# Mutating an antibody Fv against a Bacteroidota peroxiredoxin

The target was a peroxiredoxin from Bacteroidota: MAKLTIGLSSGSIDKLTGAGVMMTGAAADDYEIEVYVLLTAARAFIKGNETLTDSVVEYPAHREYMIDKLNELNTPSWYEFFEQAKEFTDVKIYICSLAGKLWGGEKKEDFVDIVDGLCGIGQYLDAANEADLHINI

The starting design was an antibody Fv: VH: QVQLVQSGAEVKKPGSSVKVSCKASGYTSRLNYIHWVRQAPGQGLEWIGVIDLNEGLAAYNQKFKGRATITADKSTSTAYMELSSLRSEDTAVYYCARRKRVGGQYVYYFAVWGQGTLVTVSS VL: QIQLTQSPSSLSASVGDRVTITCSASSSLDYIYWYQQKPGKAPKAWIYKTKNLLSGVPSRFSGSGSGTDYTLTISSLQPEDFATYYCQQNETPPRTFGGGTKVEIK

A model of the two together, with the target as the first chain:
């Protein structure tokens, strides 16, 4: 099986939704996936924060428009996309320890259920070097 | 309120194929998955694969890749599992199953099961 | 794939007995899931996330364990508890079940 490694640098819903779409496509193409949640992205993975819609990076004035449009199109949330990827392929999601601590998460149990563990940056770099495809978003 | 209704029992010869259907009814969410699990007589349970009824994306246990084909008809909310090149070892009850959300949480156990479809492979 | 080994494969017990069923995983898991199955019926989800009883499951059932070793315990066996019990992991595809433990009347 090919391996996709994703570095997540943003916790905004436009970026996370894009990552979710990529993961779904990779699952359809028989990839195993490792996701590394870095710095500001970790905020979205704190338990309870998966429902926040307070941030959009691209076109911030259009946040409400984008949310309304995604609902109109019946598009899964970014969290639902990540759950879907875990149903269809082997997905491991790791929180960088510094990133987690920035937002008050120190143990795996502080994060949403899809999180598989914590990691140091060395683990991410090793995974990226060994991946068949690596994407930072 | 969610129900899974499967097609009836089948008797097949070795080398042929079988196609089992599973119709989902009741409340459905944006994430709409059907899993397939089989159980040979007197044996344990074996996961075959999963399909998204909305998008048609399927994933398989590697053991069945190349022989199993899981498809969906979105208009009828029906999943199909076809197993080709049948052998006597494929004699089993074939179940469809799904998860659900409880209190907004996606559960990782099979909460709803179809009634099962007995497939008998014999000469 | 992650193998789940259940022990014993079958057991005979009397009403009122304490029964313990084990499930060993080939790799460490965060959680295990238990199903009860009666002859001719589909399995029923019984215990989720190792220790949480599903609705309608009697309090005489309990689950425990971590890592590679998990147990299901029935504190005082009742006539309706004679069934086959399966453990299941849902962390790594393919999803795998234990081989089952059949609990029979002595």
């Amino acid at each position: 099986m090919a391996k996709l490694t994703i570095g997540l640098s943003s916790g905004s819903i436009d970026k996370l939704t894009g990552a979710g779409v990529m993961m779904t496509g990779a699952a359809a193409d028989d990839y195993e996936i490792e996701v590394y949640v870095l710095l500001t992205a970790a905020r979205a993975f704190i338990k309870g924060n998966e429902t926040l819609t307070d941030s959009v990076v691209e076109y911030p004035a259009h946040r409400e428009y984008m949310i309304d449009k995604l609902n109109e199109l019946n598009t899964p949330s970014w969290y639902e996309f990540f759950e879907q990827a875990k149903e269809f392929t082997d997905v491991k999601i790791y929180i960088c320890s510094l990133a987690g601590k920035l937002w008050g998460g120190e143990k795996k149990e502080d994060f949403v259920d899809i999180v598989d563990g914590l990691c140091g940056i060395g683990q991410y770099l090793d995974a990226a070097n060994e991946a068949d495809l690596h994407i930072n978003i | 309120q969610v129900q899974l209704v499967q097609s009836g029992a089948e008797v097949k010869k070795p080398g042929s194929s079988v196609k089992v259907s599973c119709k989902a009814s009741g409340y459905t969410s944006r994430l709409n998955y059907i899993h397939w699990v089989r159980q040979a007589p007197g044996q344990g349970l074996e996961w075959i694969g999963v399909i998204d009824l909305n998008e048609g994306l399927a994933a398989y246990n590697q053991k069945f890749k190349g022989r199993a084909t899981i498809t969906a008809d979105k208009s009828t909310s029906t999943a199909y599992m076809e197993l080709s090149s049948l052998r006597s070892e494929d004699t089993a009850v074939y179940y469809c199953a799904r998860r659900k959300r409880v209190g907004g949480q996606y559960v990782y156990y099979f909460a709803v099961w179809g009634q099962g479809t007995l497939v008998t492979v014999s000469s | 794939q992650i193998q789940l080994t259940q022990s014993p494969s079958s057991l005979s017990a009397s009403v009122g007995d304490r029964v313990t069923i084990t499930c060993s995983a080939s790799s460490s898991l965060d959680y295990i899931y238990w199903y009860q199955q009666k002859p001719g019926k589909a399995p029923k989800a019984w215990i989720y996330k190792t220790k949480n009883l599903l609705s309608g499951v009697p309090s005489r059932f309990s689950g425990s364990g971590s890592g590679t070793d998990y147990t299901l315990t029935i504190s005082s066996l009742q006539p309706e508890d004679f069934a086959t019990y399966y453990c299941q992991q849902n962390e790594t595809p393919p999803r795998t079940f234990g081989g089952g433990t059949k609990v029979e009347i002595k």

The site centred on a target helix carrying Glu80, Glu83, Gln84, Glu87 and Phe88. Heavy-chain Arg99 and light-chain Arg95 formed salt bridges with target Glu87, while heavy-chain Tyr33, Val50, Leu57 and Ala59 surrounded target Phe88.

Residues are numbered sequentially along each chain, not by an antibody scheme. All structures and binding effects described here were computed, and none was measured.

## Heavy-chain Tyr106→Leu

Heavy-chain Tyr106→Leu, in CDR-H3, was predicted to be advantageous, and this variant became the working design. Tyrosine had rested against target Glu83 and Glu87, hydrogen-bonding to the latter. Leucine instead made a backbone hydrogen bond to Glu83, and heavy-chain Gln105 and Tyr108 gained bonds to target Tyr79 and Asp113. The smaller residue may have let the loop settle, offsetting lost links to target Glu80 and Lys86.

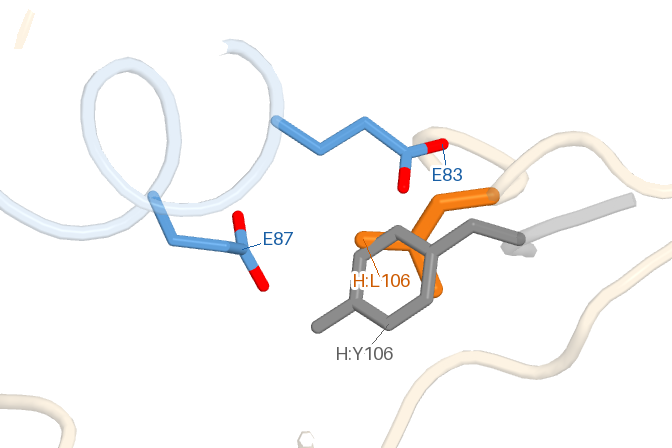
Heavy-chain Tyr106→Leu, with the old side chain gray, the new one orange, and target Glu83 and Glu87 blue. These views use one predicted model apiece and draw its polar contacts as dashes; the text counts only contacts that most of the models share.

## Heavy-chain Arg30→Lys

In CDR-H1, heavy-chain Arg30→Lys was predicted to destabilize the complex and was dropped. Lysine kept the salt bridge to target Glu80 and bonded to the Thr75 backbone, but no longer lay against Pro76. Heavy-chain Tyr108 also lost its packing against target Asp113. These small shifts did not clearly explain the result.

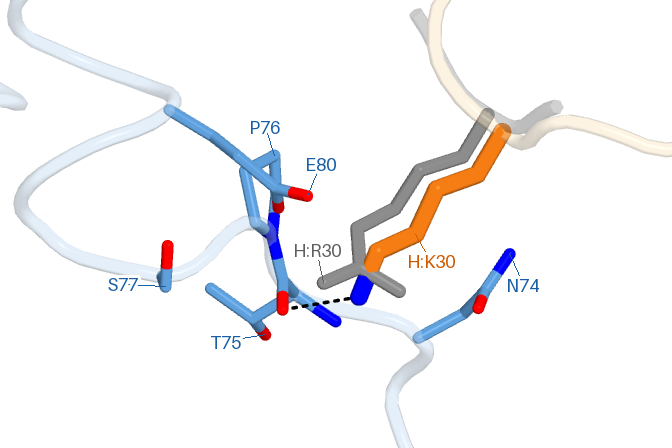
Heavy-chain Arg30→Lys beside target Thr75, Pro76 and Glu80.

## Light-chain Pro93→Leu

Light-chain Pro93→Leu, in CDR-L3, was predicted to be beneficial and was carried forward. Proline had leaned on target Asp90, whereas leucine lay against Thr89 and made a backbone hydrogen bond to Asp90. Replacing proline frees a backbone amide and relaxes a loop, which may have helped, although hydrogen bonds elsewhere were both gained and lost.

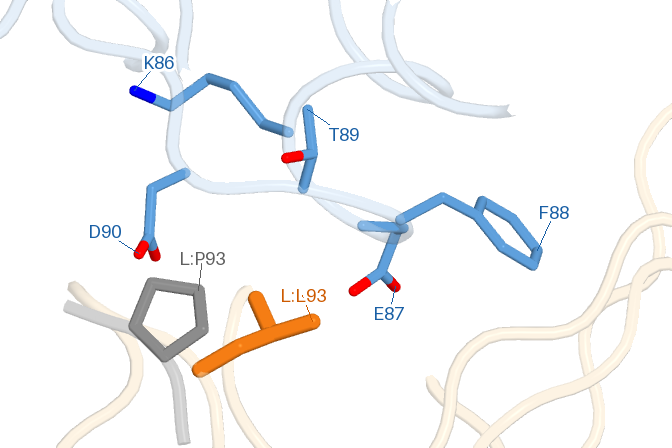
Light-chain Pro93→Leu near target Thr89 and Asp90.

## Heavy-chain Tyr33→Arg and light-chain Leu93→Asp

Together, heavy-chain Tyr33→Arg and light-chain Leu93→Asp were predicted to be severely damaging and were discarded. The variant could not be placed reliably. Tyrosine had covered target Gln84, Glu87 and Phe88, and leucine Thr89, so charges plausibly suited these packing roles poorly.

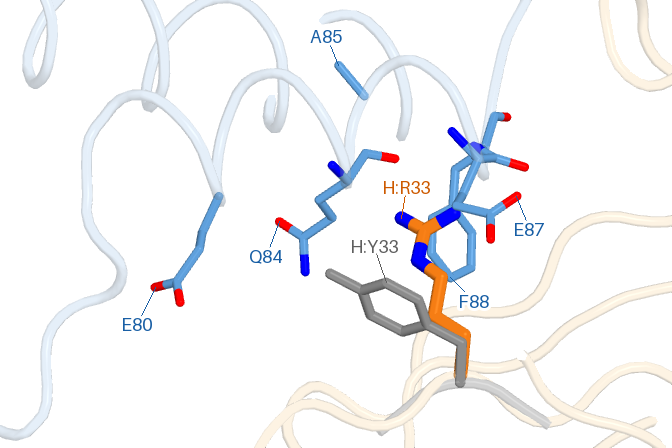
Heavy-chain Tyr33→Arg laid onto the earlier pose, near target Gln84, Glu87 and Phe88.

## Light-chain Arg95→Lys

Light-chain Arg95→Lys was predicted to be deleterious, so arginine stayed. From CDR-L3, it had bonded to the backbone of target Lys86 and Glu87 while pairing with the Glu87 carboxylate. Lysine only grazed Glu87. Charge alone apparently could not replace arginine's branched set of hydrogen-bond donors.

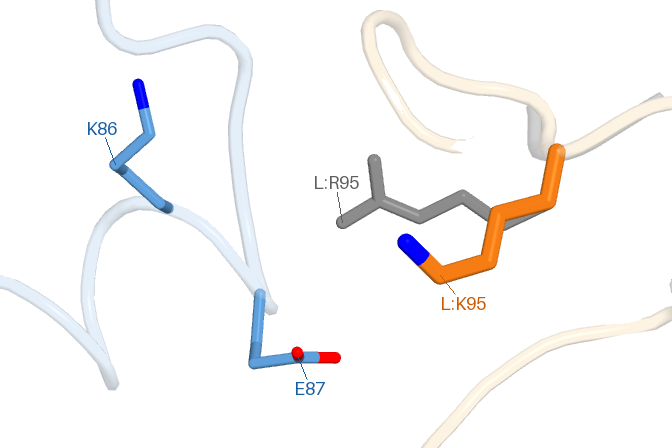
Light-chain Arg95→Lys beside target Lys86 and Glu87.

## Light-chain Thr92→His

The prediction for light-chain Thr92→His was neutral, and threonine remained. It had only brushed target Asp90, and histidine did little more with target Asp90 and Lys92, as expected of a peripheral position.

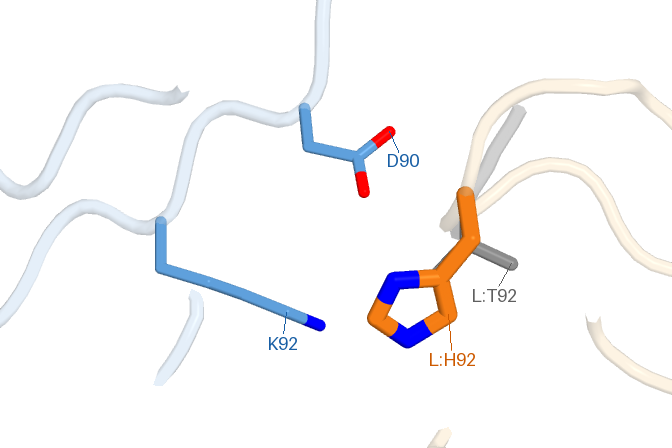
Light-chain Thr92→His near target Asp90 and Lys92.

## Heavy-chain His35→Lys and Leu106→Asn

Combining heavy-chain His35→Lys and Leu106→Asn was predicted to destabilize the complex, and neither was kept. Lysine turned histidine's hydrogen bond to target Glu87 into a salt bridge. Asparagine, however, gave up leucine's hold on target Glu83 and Glu87, and heavy-chain Gln105 no longer lay against target Tyr79. Lost packing may have outweighed the added charge pairing, though neither mutation was tested alone.

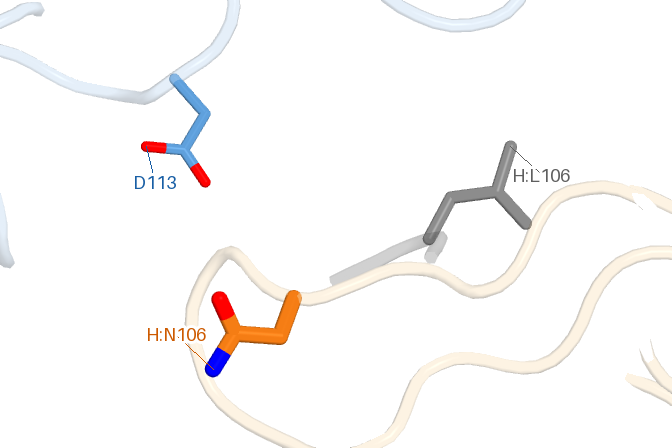
Heavy-chain Leu106→Asn near target Asp113, with the old binder laid onto the new pose.

## Heavy-chain Ala58→Thr and Gln105→His

Heavy-chain Ala58→Thr with Gln105→His was predicted to stabilize the complex, and both entered the working design. Position 58, in CDR-H2, still only skimmed target Phe88. Histidine kept glutamine's hydrogen bond to target Glu50 and its packing against Tyr79, but not its bond to Tyr79. Heavy-chain Leu57 gained contact with target Gln84. The fit may have tightened, but the credit could not be divided.

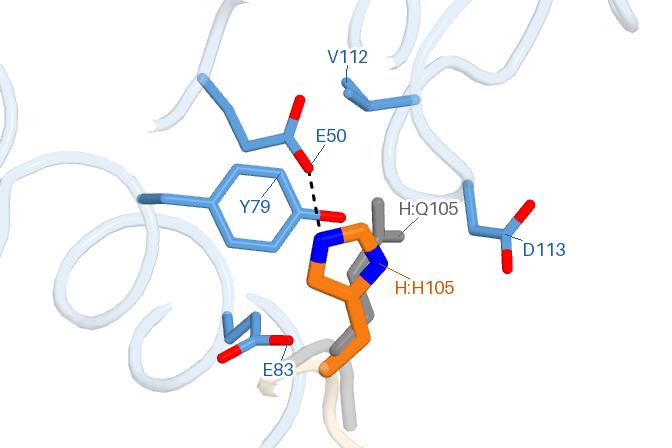
Heavy-chain Gln105→His near target Glu50 and Tyr79.

## Light-chain Asp30→Asn and Thr92→Lys

Light-chain Asp30→Asn plus Thr92→Lys was predicted to be neutral and was not adopted. In CDR-L1, aspartate had paired with target Lys108 while sitting near the like-charged target Asp116. Asparagine removed both attraction and repulsion, which perhaps cancelled, and light-chain Tyr31 gained a hydrogen bond to target Lys108. The new lysine, like threonine, scarcely reached target Asp90.

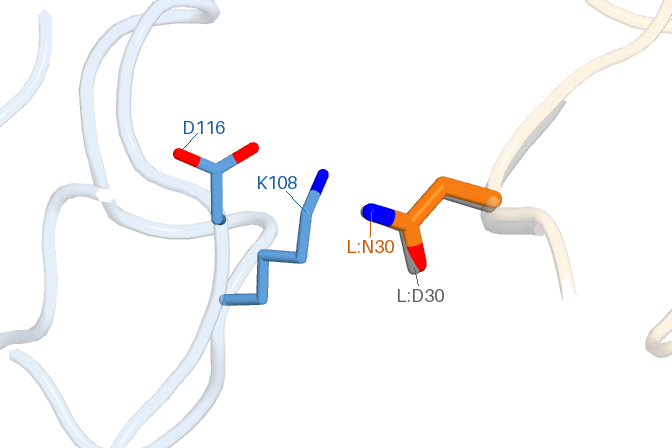
Light-chain Asp30→Asn beside target Lys108 and Asp116.

## Heavy-chain Arg30→Lys and light-chain Glu91→Asp

Pairing heavy-chain Arg30→Lys with light-chain Glu91→Asp was predicted to be tolerated without gain, leaving the working design unchanged. Lysine preserved arginine's contacts with target Asn74, Pro76 and Glu80 and added Thr75. Aspartate made a backbone hydrogen bond to target Lys92, which glutamate had only approached. These additions at the rim apparently mattered little.

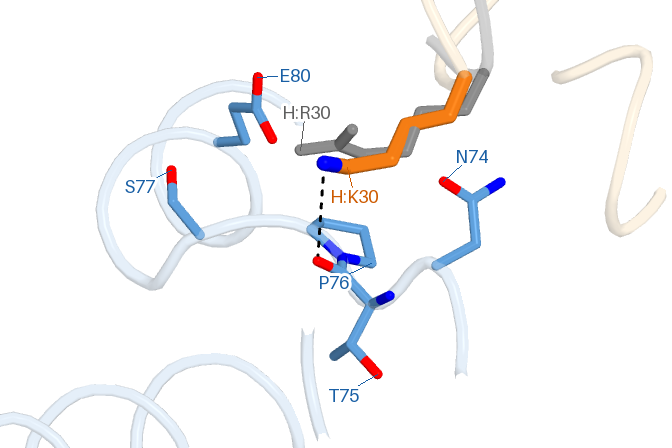
Heavy-chain Arg30→Lys with target Asn74, Thr75, Pro76 and Glu80.

## Heavy-chain Leu31→Lys and light-chain Arg95→Asn

The variant carrying heavy-chain Leu31→Lys and light-chain Arg95→Asn was predicted to be strongly deleterious and was set aside. No dependable pose emerged. Leucine had lain against target Pro76 and Glu80, and asparagine was probably too short to reproduce arginine's grip on target Glu87. Either mutation, or both, could have been responsible.

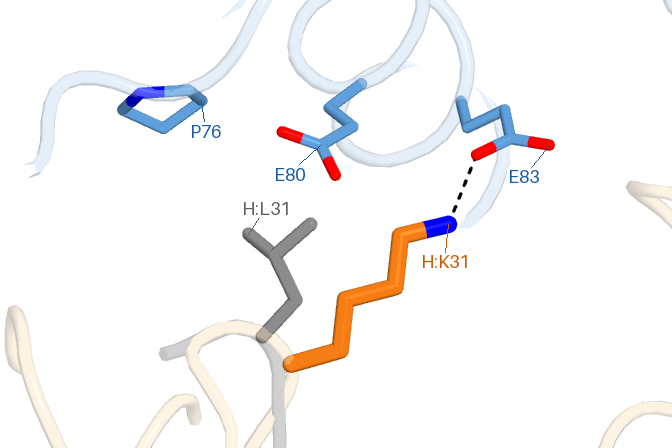
Heavy-chain Leu31→Lys near target Pro76, Glu80 and Glu83.

## Heavy-chain His35→Arg and Tyr108→Lys

Heavy-chain His35→Arg with Tyr108→Lys was predicted to destabilize the complex greatly and was rejected. Arginine replaced the hydrogen bond to target Glu87 with a salt bridge, while lysine lost tyrosine's faint contacts with target Glu83 and Ile114. Heavy-chain His105 lost its packing against target Tyr79, and heavy-chain Leu106 its bond to target Glu83, suggesting a disturbed CDR-H3.

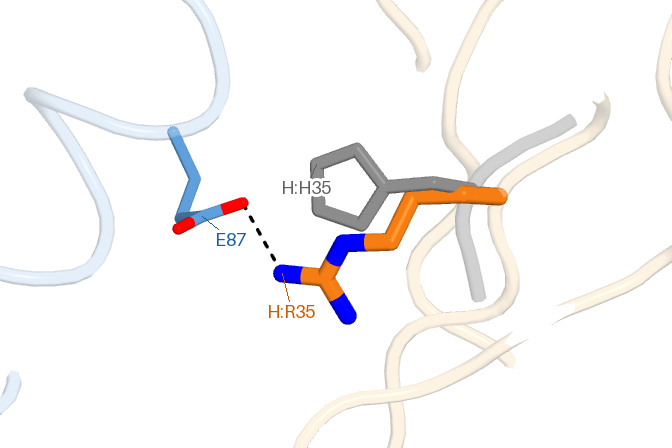
Heavy-chain His35→Arg beside target Glu87.

## Heavy-chain Arg30→Lys, revisited

Tried alone on the updated working design, heavy-chain Arg30→Lys was predicted to be neutral and was not retained. Lysine stayed against target Asn74 and bonded to the Thr75 backbone, but lost the Pro76 packing and Glu80 salt bridge. Neither therefore seemed essential, and the earlier penalty may have depended on the surrounding sequence.

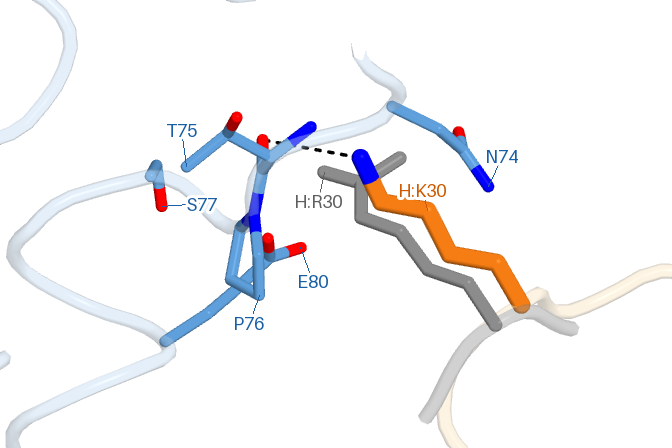
Heavy-chain Arg30→Lys near target Asn74, Thr75 and Glu80.

## Heavy-chain Val50→Tyr and Tyr108→His

Heavy-chain Val50→Tyr and Tyr108→His were jointly predicted to be highly damaging, and both were dropped. The pose was too uncertain to reveal new contacts. Valine had sat against target Phe88, where a bulky tyrosine might not fit, but replacing the lightly engaged heavy-chain Tyr108 could also have unsettled CDR-H3.

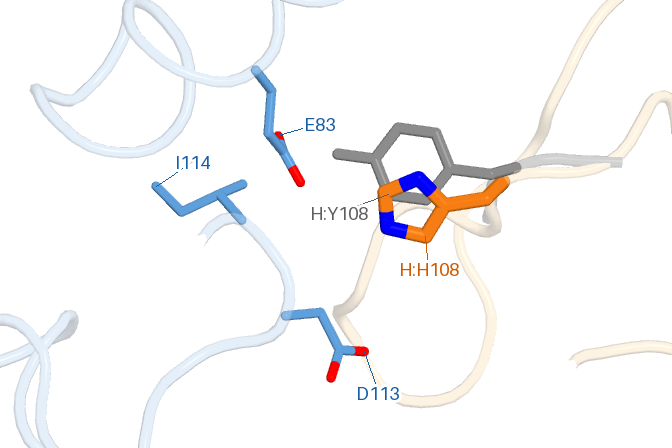
Heavy-chain Tyr108→His laid onto the earlier pose, near target Glu83, Asp113 and Ile114.

## Heavy-chain Leu57→Met

In CDR-H2, heavy-chain Leu57→Met was predicted to be tolerated but no better, so leucine stayed. Methionine still covered target Ala28 and Phe88, though not Gln84, suggesting that either nonpolar side chain could serve.

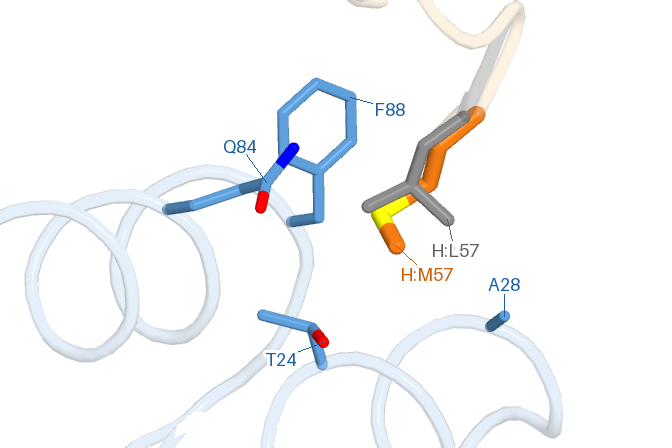
Heavy-chain Leu57→Met near target Ala28, Gln84 and Phe88.

## The final design and what the target wants

The best design combined heavy-chain Ala58→Thr, Gln105→His and Tyr106→Leu with light-chain Pro93→Leu: VH: QVQLVQSGAEVKKPGSSVKVSCKASGYTSRLNYIHWVRQAPGQGLEWIGVIDLNEGLTAYNQKFKGRATITADKSTSTAYMELSSLRSEDTAVYYCARRKRVGGHLVYYFAVWGQGTLVTVSS VL: QIQLTQSPSSLSASVGDRVTITCSASSSLDYIYWYQQKPGKAPKAWIYKTKNLLSGVPSRFSGSGSGTDYTLTISSLQPEDFATYYCQQNETLPRTFGGGTKVEIK

Together these mutations were predicted to be strongly advantageous over the start, with a confidently modelled interface.

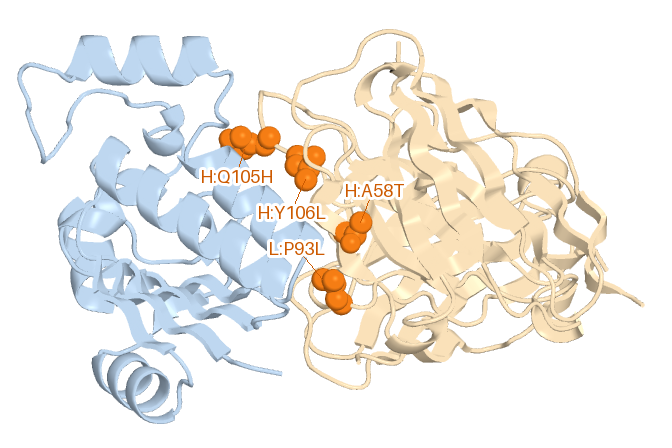
The final complex, with the target pale blue, the binder pale orange and the mutated side chains as orange spheres.

The predictions favored a binder built around target Glu87 and Phe88. Glu87 was held by heavy-chain His35 and Arg99 and by light-chain Arg95, where even lysine fell short. Phe88 was enclosed by aromatic heavy-chain Tyr33 and nonpolar side chains at heavy-chain positions 50, 57 and 59. Around that core, the predictions favored leucine at heavy-chain 106 and light-chain 93, each combining packing with a backbone hydrogen bond, and heavy-chain Thr58 and His105 as a pair.

They disfavored variants that put charges at packing positions, added bulk beside target Phe88, or replaced heavy-chain His35 or Tyr108, although all that evidence came from double mutations. Even against this acidic helix, an extra salt bridge brought no predicted benefit when the packing of CDR-H3 was lost.